# Mutating a minibinder against CheD

The target was the probable chemoreceptor glutamine deamidase CheD from Pseudomonadota.

Target sequence: MNEFTNNPPRKVPIRRTDTERVQVGDLYDGVRRYYDQNMELTVVKLMTGDCYFTVEPREMLVTILGSCISVCLRDPETKIGGMNHILLPGENNLKLQKGDPGYSTRFGAFAMEELINGMLKLGASKNRMEAKVFGGGNVIESSTAIGTKNINFAKDFLIQEKIPIVSEDVGGDTARRLHFFPETGKAMIRKLKRKEDLVILEKEREYQERIKSKFEVKPDPEVELF

Starting binder sequence: MKEQLREFLEELKETLKELETYDPDNPDEDSIGGGWIPVLPIYPEIRDEDGNPIDMARVPAEGRLDEEQKEKFKRKLEEAIRKVEEMLRQ

The predicted pose of the binder on its target:
């Protein structure tokens, strides 16, 4: 099909399917990915539980963080990078054996390993990876423990894995919108207004109920941990 | 090491260029200084006069800089750029 048969329909037949936002939907494990013509880059939106990694230039990874945590990883040499969006479940089983880190920690570890292993499969090297950590806000005053728990998990995991945290913006009392650019490692945040916090908190609560009732939830069934 | 410093230098220069277009008297919430906060890498050698990382995240909850805050952050970026350029010449 010739994209230049007529100029008026050229916009439609240009087959720049990422332009004008014809959503291709769940191309990457249910992650929404589309081309933004104004910014001239590909936008990848991550919801809670999503993980995305790429070697492609000109991609912007976007997420919104209430008490959730996002870890952005990058190998500066290969320019491979990625991001996750983690909300730890509560401990729902106290019958763990001695030395077992607990359900919440195992859940978070799988989410981190998915991102790391995905980047390794693309050709990244773990000992070159650098991290940026965002989120863990206390969007309501009675839930400070949730954000802190997420922050502590992410930092403890990265320290144990010897992945340096080269920047962060965590804690506080507001939700954040995060833009991360894997090619350059650039990160930017916007702090959200209070009424947006309530919407975000509701979505986080719904997610926690879903993973709680599932007993053991894998963040993305299409990405294998290795 | 030098390649990571070159990337940092490019990010600093881009941030400064974007900040210079921000007008506190006619704020644009989609700009750096008007609503977006760059989260720059932390290098031990690159600090402001108080010993803090180069950081805009201490702005009010609205994320909007006034003229004095813009000028202060601009000066921090300029000093960081000079320092990184010196490190790259060594």
């Amino acid at each position: 099909m010739n994209e230049f048969t007529n100029n008026p329909p050229r916009k439609v037949p240009i087959r720049r399917t990422d332009t004008e936002r014809v959503q291709v939907g769940d191309l990457y494990d249910g992650v929404r990915r589309y081309y933004d013509q104004n910014m001239e880059l590909t936008v990848v939106k991550l919801m809670t539980g999503d993980c995305y990694f790429t070697v492609e230039p000109r991609e912007m990874l976007v997420t919104i963080l209430g008490s959730c945590i996002s870890v952005c990883l990058r190998d500066p040499e290969t320019k491979i990078g990625g991001m996750n969006h983690i909300l730890l479940p509560g401990e729902n089983n106290l019958k763990l054996q001695k030395g077992d880190p607990g359900y919440s920690t195992r859940f978070g570890a799988f989410a981190m390993e998915e991102l790391i292993n995905g980047m390794l499969k693309l050709g990244a090297s773990k000992n070159r990876m650098e991290a940026k950590v965002f989120g863990g806000g206390n969007v309501i005053e009675s839930s400070t423990a949730i954000g802190t728990k997420n922050i502590n998990f992410a930092k403890d995991f990265l320290i144990q894995e010897k992945i340096p945290i080269v920047s962060e913006d965590v804690g506080g009392d507001t939700a954040r919108r995060l833009h991360f650019f894997p090619e350059t490692g650039k990160a930017m945040i916007r702090k959200l207004k209070r009424k947006e916090d309530l919407v975000i908190l509701e979505k986080e609560r719904e997610y926690q109920e879903r993973i709680k009732s599932k007993f053991e939830v894998k963040p993305d069934p299409e990405v294998e941990l290795f | 090491m030098k390649e990571q410093l070159r990337e940092f230098l490019e990010e600093l220069k881009e941030t400064l260029k974007e900040l210079e277009t921000y007008d506190p008297d006619n704020p644009d919430e989609d700009s750096i200084g008007g609503g977006w906060i760059p989260v720059l890498p932390i290098y031990p050698e690159i600090r402001d006069e108080d010993g803090n990382p180069i950081d805009m995240a201490r702005v009010p909850a609205e994320g909007r800089l006034d003229e004095e805050q813009k000028e202060k952050f601009k000066r921090k970026l300029e000093e960081a750029i000079r320092k990184v350029e010196e490190m790259l010449r060594q």

Every structure and outcome here is a prediction drawn from a modeled interface, not a measurement.

1. The binder mutations I32D, P41T and I42M, all in loop positions, ranked far below the starting design, which remained the reference. I32 had grazed target M188, P41 had lain near target V166, and I42 had shared a backbone hydrogen bond with that valine. The variant had no reliable pose. Adding polarity beside two nonpolar target residues may have hurt, but the three mutations could not be judged separately.

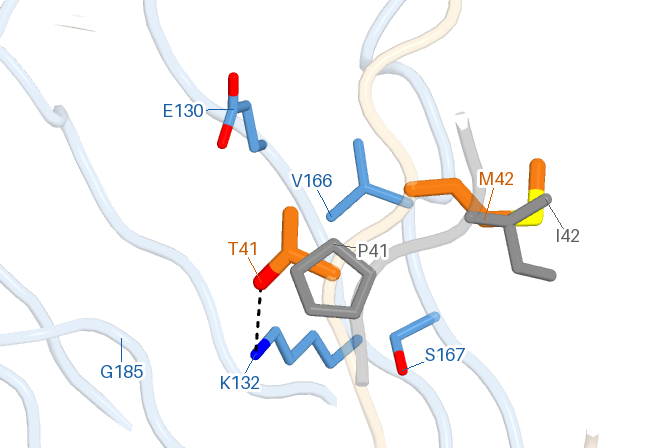
P41T and I42M near target E130, K132, V166 and S167, with old binder side chains gray, new ones orange and target residues blue. Only one of the repeated predictions is pictured each time, with dashes for its possible hydrogen bonds; the discussion ignores those that don't recur across predictions.

2. The loop mutations D30E, I32V and A57F scored above the reference and were carried forward. E30 kept the salt bridge to target R190, V32 still grazed target M188, and F57 made no lasting contact. Elsewhere, binder P41 and Y43 now packed against target V166, and Y43 hydrogen-bonded to target E130, while binder I37 lost its packing on target I189 and K191. Glutamate's longer reach may have let the loop settle differently, although no single mutation could be credited.

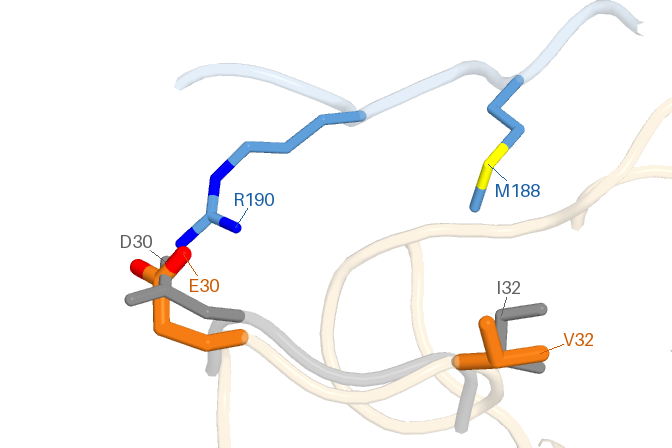
D30E and I32V beside target M188 and R190.

3. With E7L, E29D and L40K, the design ranked much lower and could not be placed confidently. In the reference, E7 on the first helix formed a salt bridge with target R74, and loop residue E29 held target R190 through a salt bridge and a backbone hydrogen bond. Leucine could offer the arginine no polar partner, and aspartate shortened the other acid. L40 had only skimmed target V166 and S167.

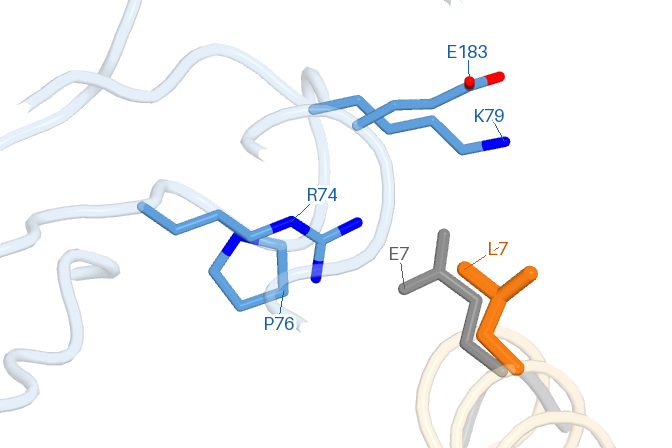
E7L, laid onto the reference pose, near target R74, P76 and K79.

4. Combining E11Q, E29P and P38E scored far below the reference, with no dependable pose. Proline removed the charge that binder E29 had paired with target R190. Helix residue E11 had lightly touched target K186, and loop residue P38 had brushed target A187 and M188. Moving a proline from one site to another may also have reshaped the loop.

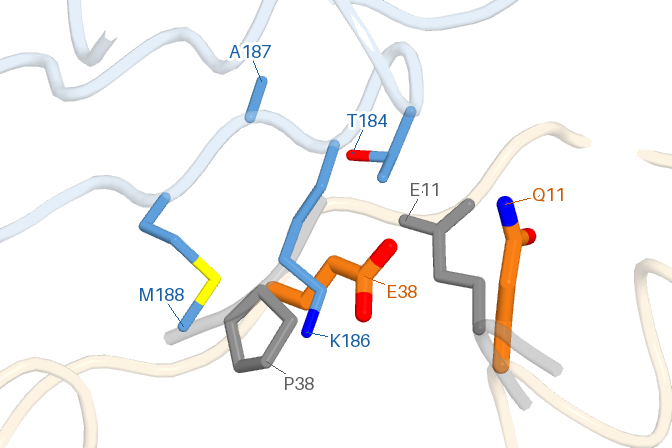
P38E and E11Q near target K186, A187 and M188.

5. The variant carrying E29P, W36F and P60R also ranked much lower, and its position on the target was uncertain. Binder W36 had packed across target R177, H179, M188, I189 and R190, a strand surface that phenylalanine's smaller ring might cover less fully. The E29 charge was again gone, and P60R put a positive side chain where the binder had made a backbone hydrogen bond to target K191.

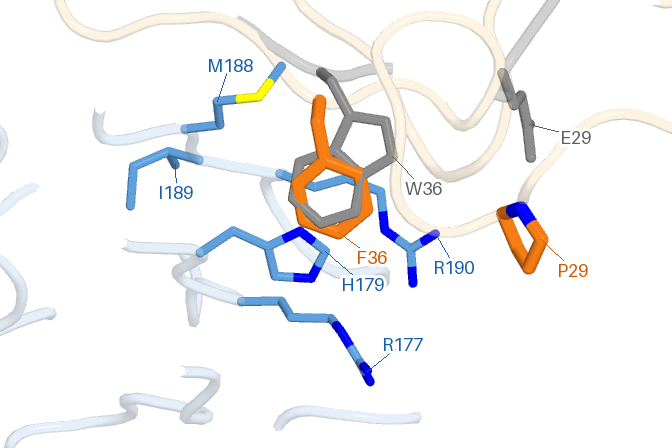
W36F and E29P beside target R177, H179, M188, I189 and R190.

6. Q4M, E7Q and I42L together ranked higher, and this variant became the reference. On the first helix, Q7 traded the salt bridge with target R74 for hydrogen bonds to R74 and the backbone of target P76. An amide can both donate and accept, which suited those partners. M4 gave up glutamine's hydrogen bond to target E130 and its packing on P76, and binder V59 stopped packing on target K191. L42 preserved the backbone bond to target V166. Which mutation outweighed the losses was unresolved.

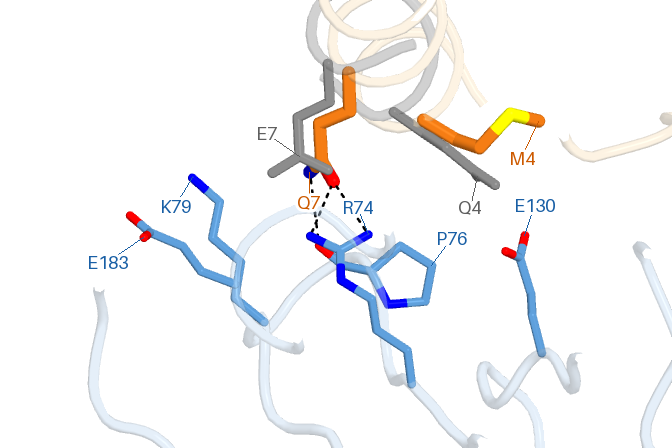
E7Q and Q4M near target R74, P76 and E130.

7. Introducing E29T, W36Y and Y43N gave a much lower rank. Y36 covered the same target residues as tryptophan and added a hydrogen bond to target H179. However, T29 merely packed on target R190, binder E30 lost its salt bridge there, and N43 no longer held target E130 or V166. The pose shifted, pairing binder E11 with target K132 but breaking the bond from binder Q7 to target P76. The new contacts apparently could not replace the acidic grip on R190 and the ring at position 43.

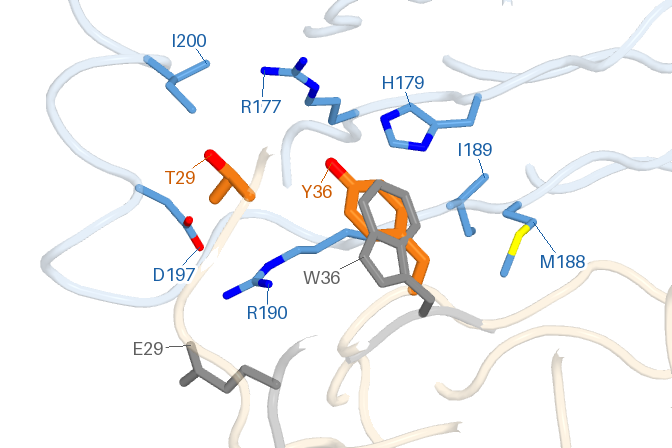
W36Y and E29T beside target R177, H179, M188, I189 and R190.

8. The set E29W, G35Q and L40K fell far below the reference and yielded no trustworthy pose. Tryptophan replaced an acidic partner of target R190 with uncharged bulk. Binder G35 had lain lightly against target I189, R190 and K191, where glycine's small size or flexibility may have mattered. Lysine at position 40 also added positive charge near an already basic surface.

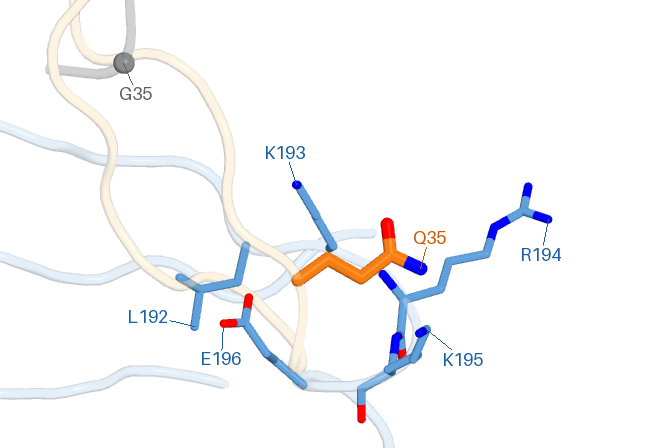
G35Q, laid onto the reference pose, near target L192, K193 and R194.

9. A variant with E29K, V39F and A61I scored much lower, without a settled pose. Lysine put a like charge opposite target R190. Binder V39 had packed on target F134 and I189 while its backbone bonded to target A187, so a large ring there might have pushed the two backbones apart. A61 had made only a glancing contact with target K191.

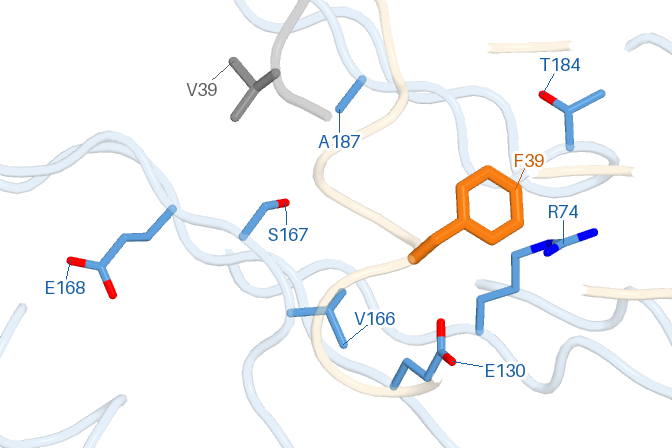
V39F, laid onto the reference pose, near target V166, S167, E168 and A187.

10. Changing three nearby loop residues, through W36F, I37Y and V39M, left the design ranked far lower and without a credible placement. Binder I37 and V39 had made backbone hydrogen bonds with target I189 and A187, lining the loop up along a target strand. Both were beta-branched, a shape that favors an extended backbone. Replacing them while shrinking W36 plausibly disturbed pairing and packing at once.

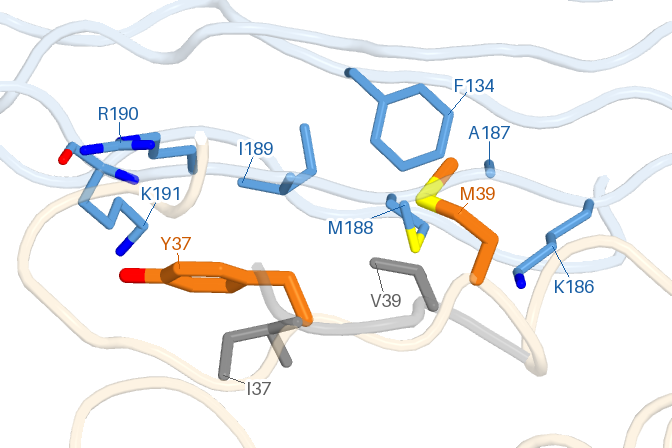
V39M and I37Y, laid onto the reference pose, near target F134, A187, I189 and K191.

11. E18T, E30D and P41V scored far below the reference, and no convincing pose emerged. Threonine removed the acid that linked the first helix to target K186, and valine replaced the proline resting on target V166. Aspartate at binder position 30 had bridged to target R190 in the starting design, so the other two mutations seemed likelier causes.

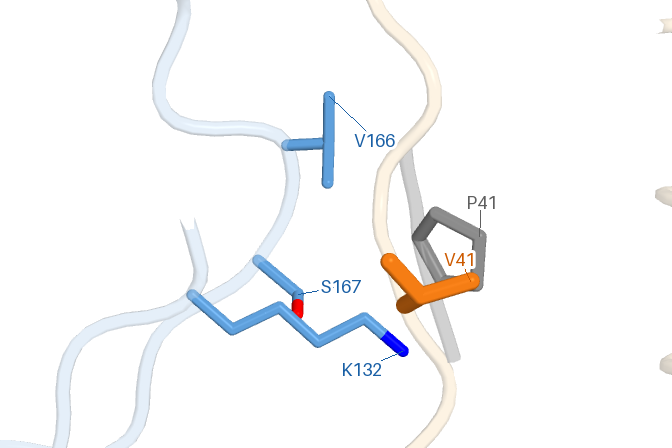
P41V, laid onto the reference pose, near target K132, V166 and S167.

12. The combination of E11Q, A61R and G63E ranked much lower. All three positions had only grazed the target, and still did: Q11 lay near target K132 and K186, R61 near target K191, and E63 near target K191 and K193. These faint contacts did not explain so large a drop.

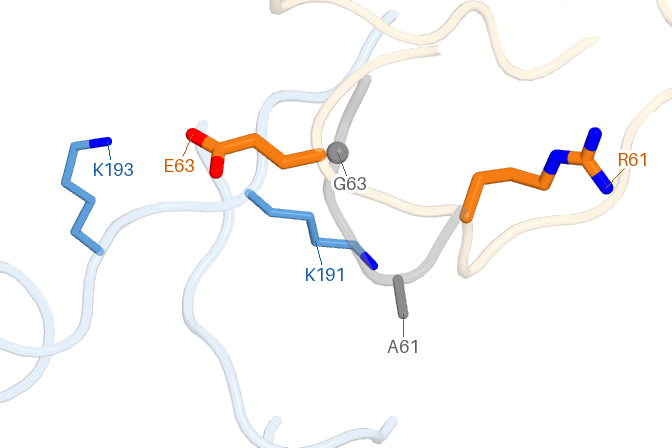
A61R and G63E near target K191 and K193, with the old binder laid onto the new pose.

13. With E14Y, E30I and L40R, the variant scored well below the reference and had no reliable pose. Helix residue E14 had formed a salt bridge with target K186, and loop residue E30 another with target R190. Neither replacement could supply that charge, and arginine at binder position 40 probably made the electrostatic match poorer still.

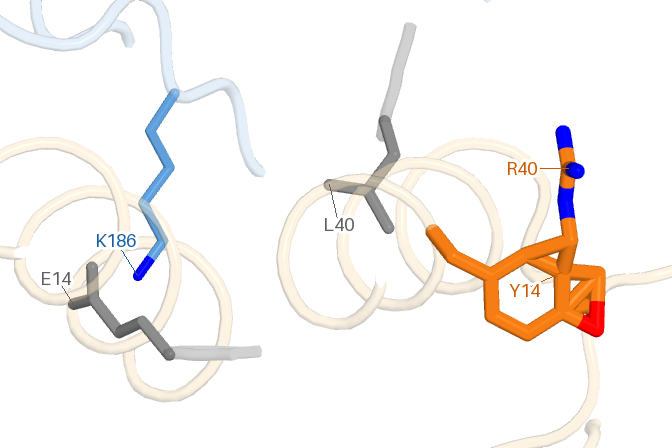
L40R and E14Y, laid onto the reference pose, with target K186.

14. E14K, E30A and V32L likewise ranked far lower, leaving the placement unresolved. The same two acids were lost, and this time a binder lysine replaced a partner of target K186, inviting repulsion. V32 had only brushed target M188, so the charge changes offered the more plausible explanation.

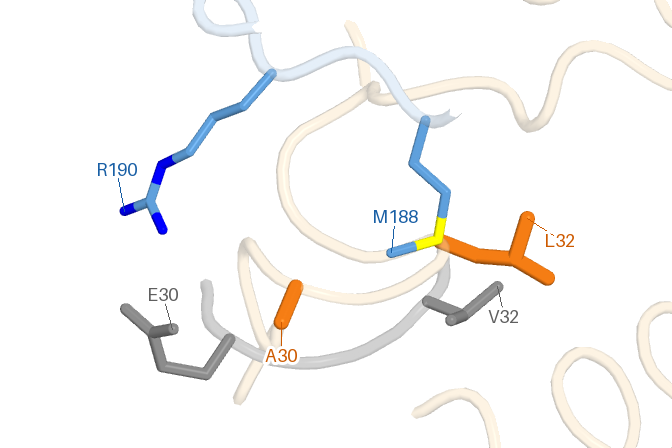
E30A and V32L, laid onto the reference pose, beside target M188 and R190.

15. The loop mutations E29M, P41I and L42I scored much lower and produced no dependable pose. Methionine had roughly glutamate's reach but no charge for target R190, and isoleucine replaced the proline ring packed on target V166. Isoleucine at binder position 42 had already supported the backbone bond to V166 in earlier designs, making it a weaker suspect.

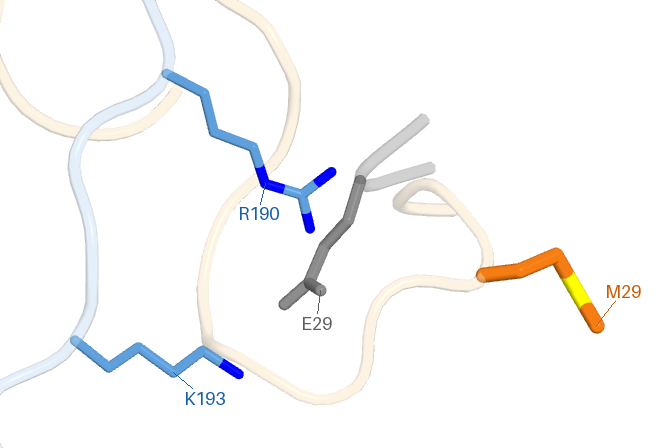
E29M, laid onto the reference pose, near target R190 and K193.

16. G35E, V39Y and Y43R ranked far below the reference and could not be positioned with confidence. Glutamate added a side chain where binder G35 had skirted the target strand, and tyrosine may have crowded the site V39 occupied against target F134 and I189. Arginine could in principle have paired with target E130, but it removed the ring that had packed on both E130 and target V166.

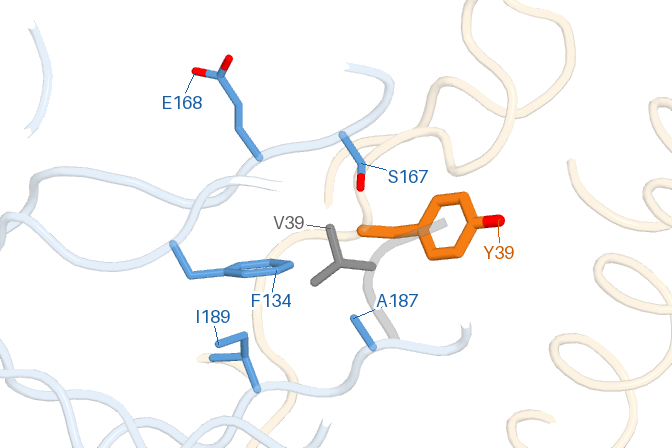
V39Y, laid onto the reference pose, near target F134, A187 and I189.

The best design was variant 6, which carried Q4M, E7Q, D30E, I32V, I42L and A57F. It ranked far above the start, with a confidently predicted interface.

Final binder sequence: MKEMLRQFLEELKETLKELETYDPDNPDEESVGGGWIPVLPLYPEIRDEDGNPIDMFRVPAEGRLDEEQKEKFKRKLEEAIRKVEEMLRQ

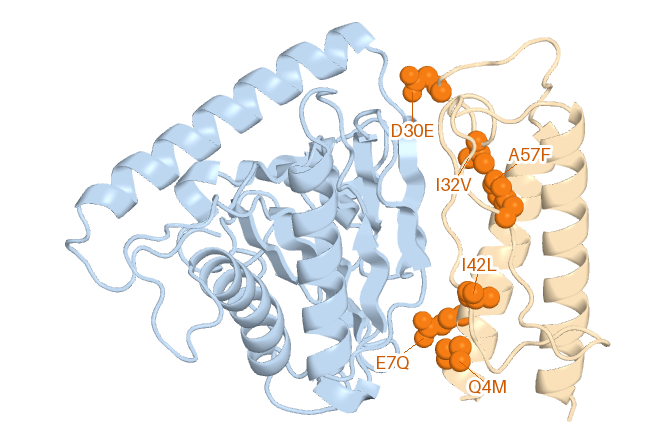
The final complex, with the target pale blue, the binder pale orange and the mutated side chains as orange spheres.

The predictions favored a binder loop lying along the target's strands, with backbone hydrogen bonds from binder positions 37, 39 and 42 to target I189, A187 and V166. They favored a broad aromatic ring at binder W36, over target R177, H179 and M188 through R190, and a compact hydrophobe at V39, against target F134 and I189. Binder P41 and Y43 covered target V166, with the tyrosine also bonding to target E130, and binder V59 packed on target D169.

Around this core, the predictions favored acids at binder positions 14 and 18 for target K186, and at 29 and 30 for target R190. A polar glutamine at position 7 suited target R74 and P76. They disfavored variants that removed those acids, enlarged G35 or V39, replaced W36, P41 or Y43, or put positive charge at position 40. Because every variant changed three residues, these preferences remain inferences about individual positions.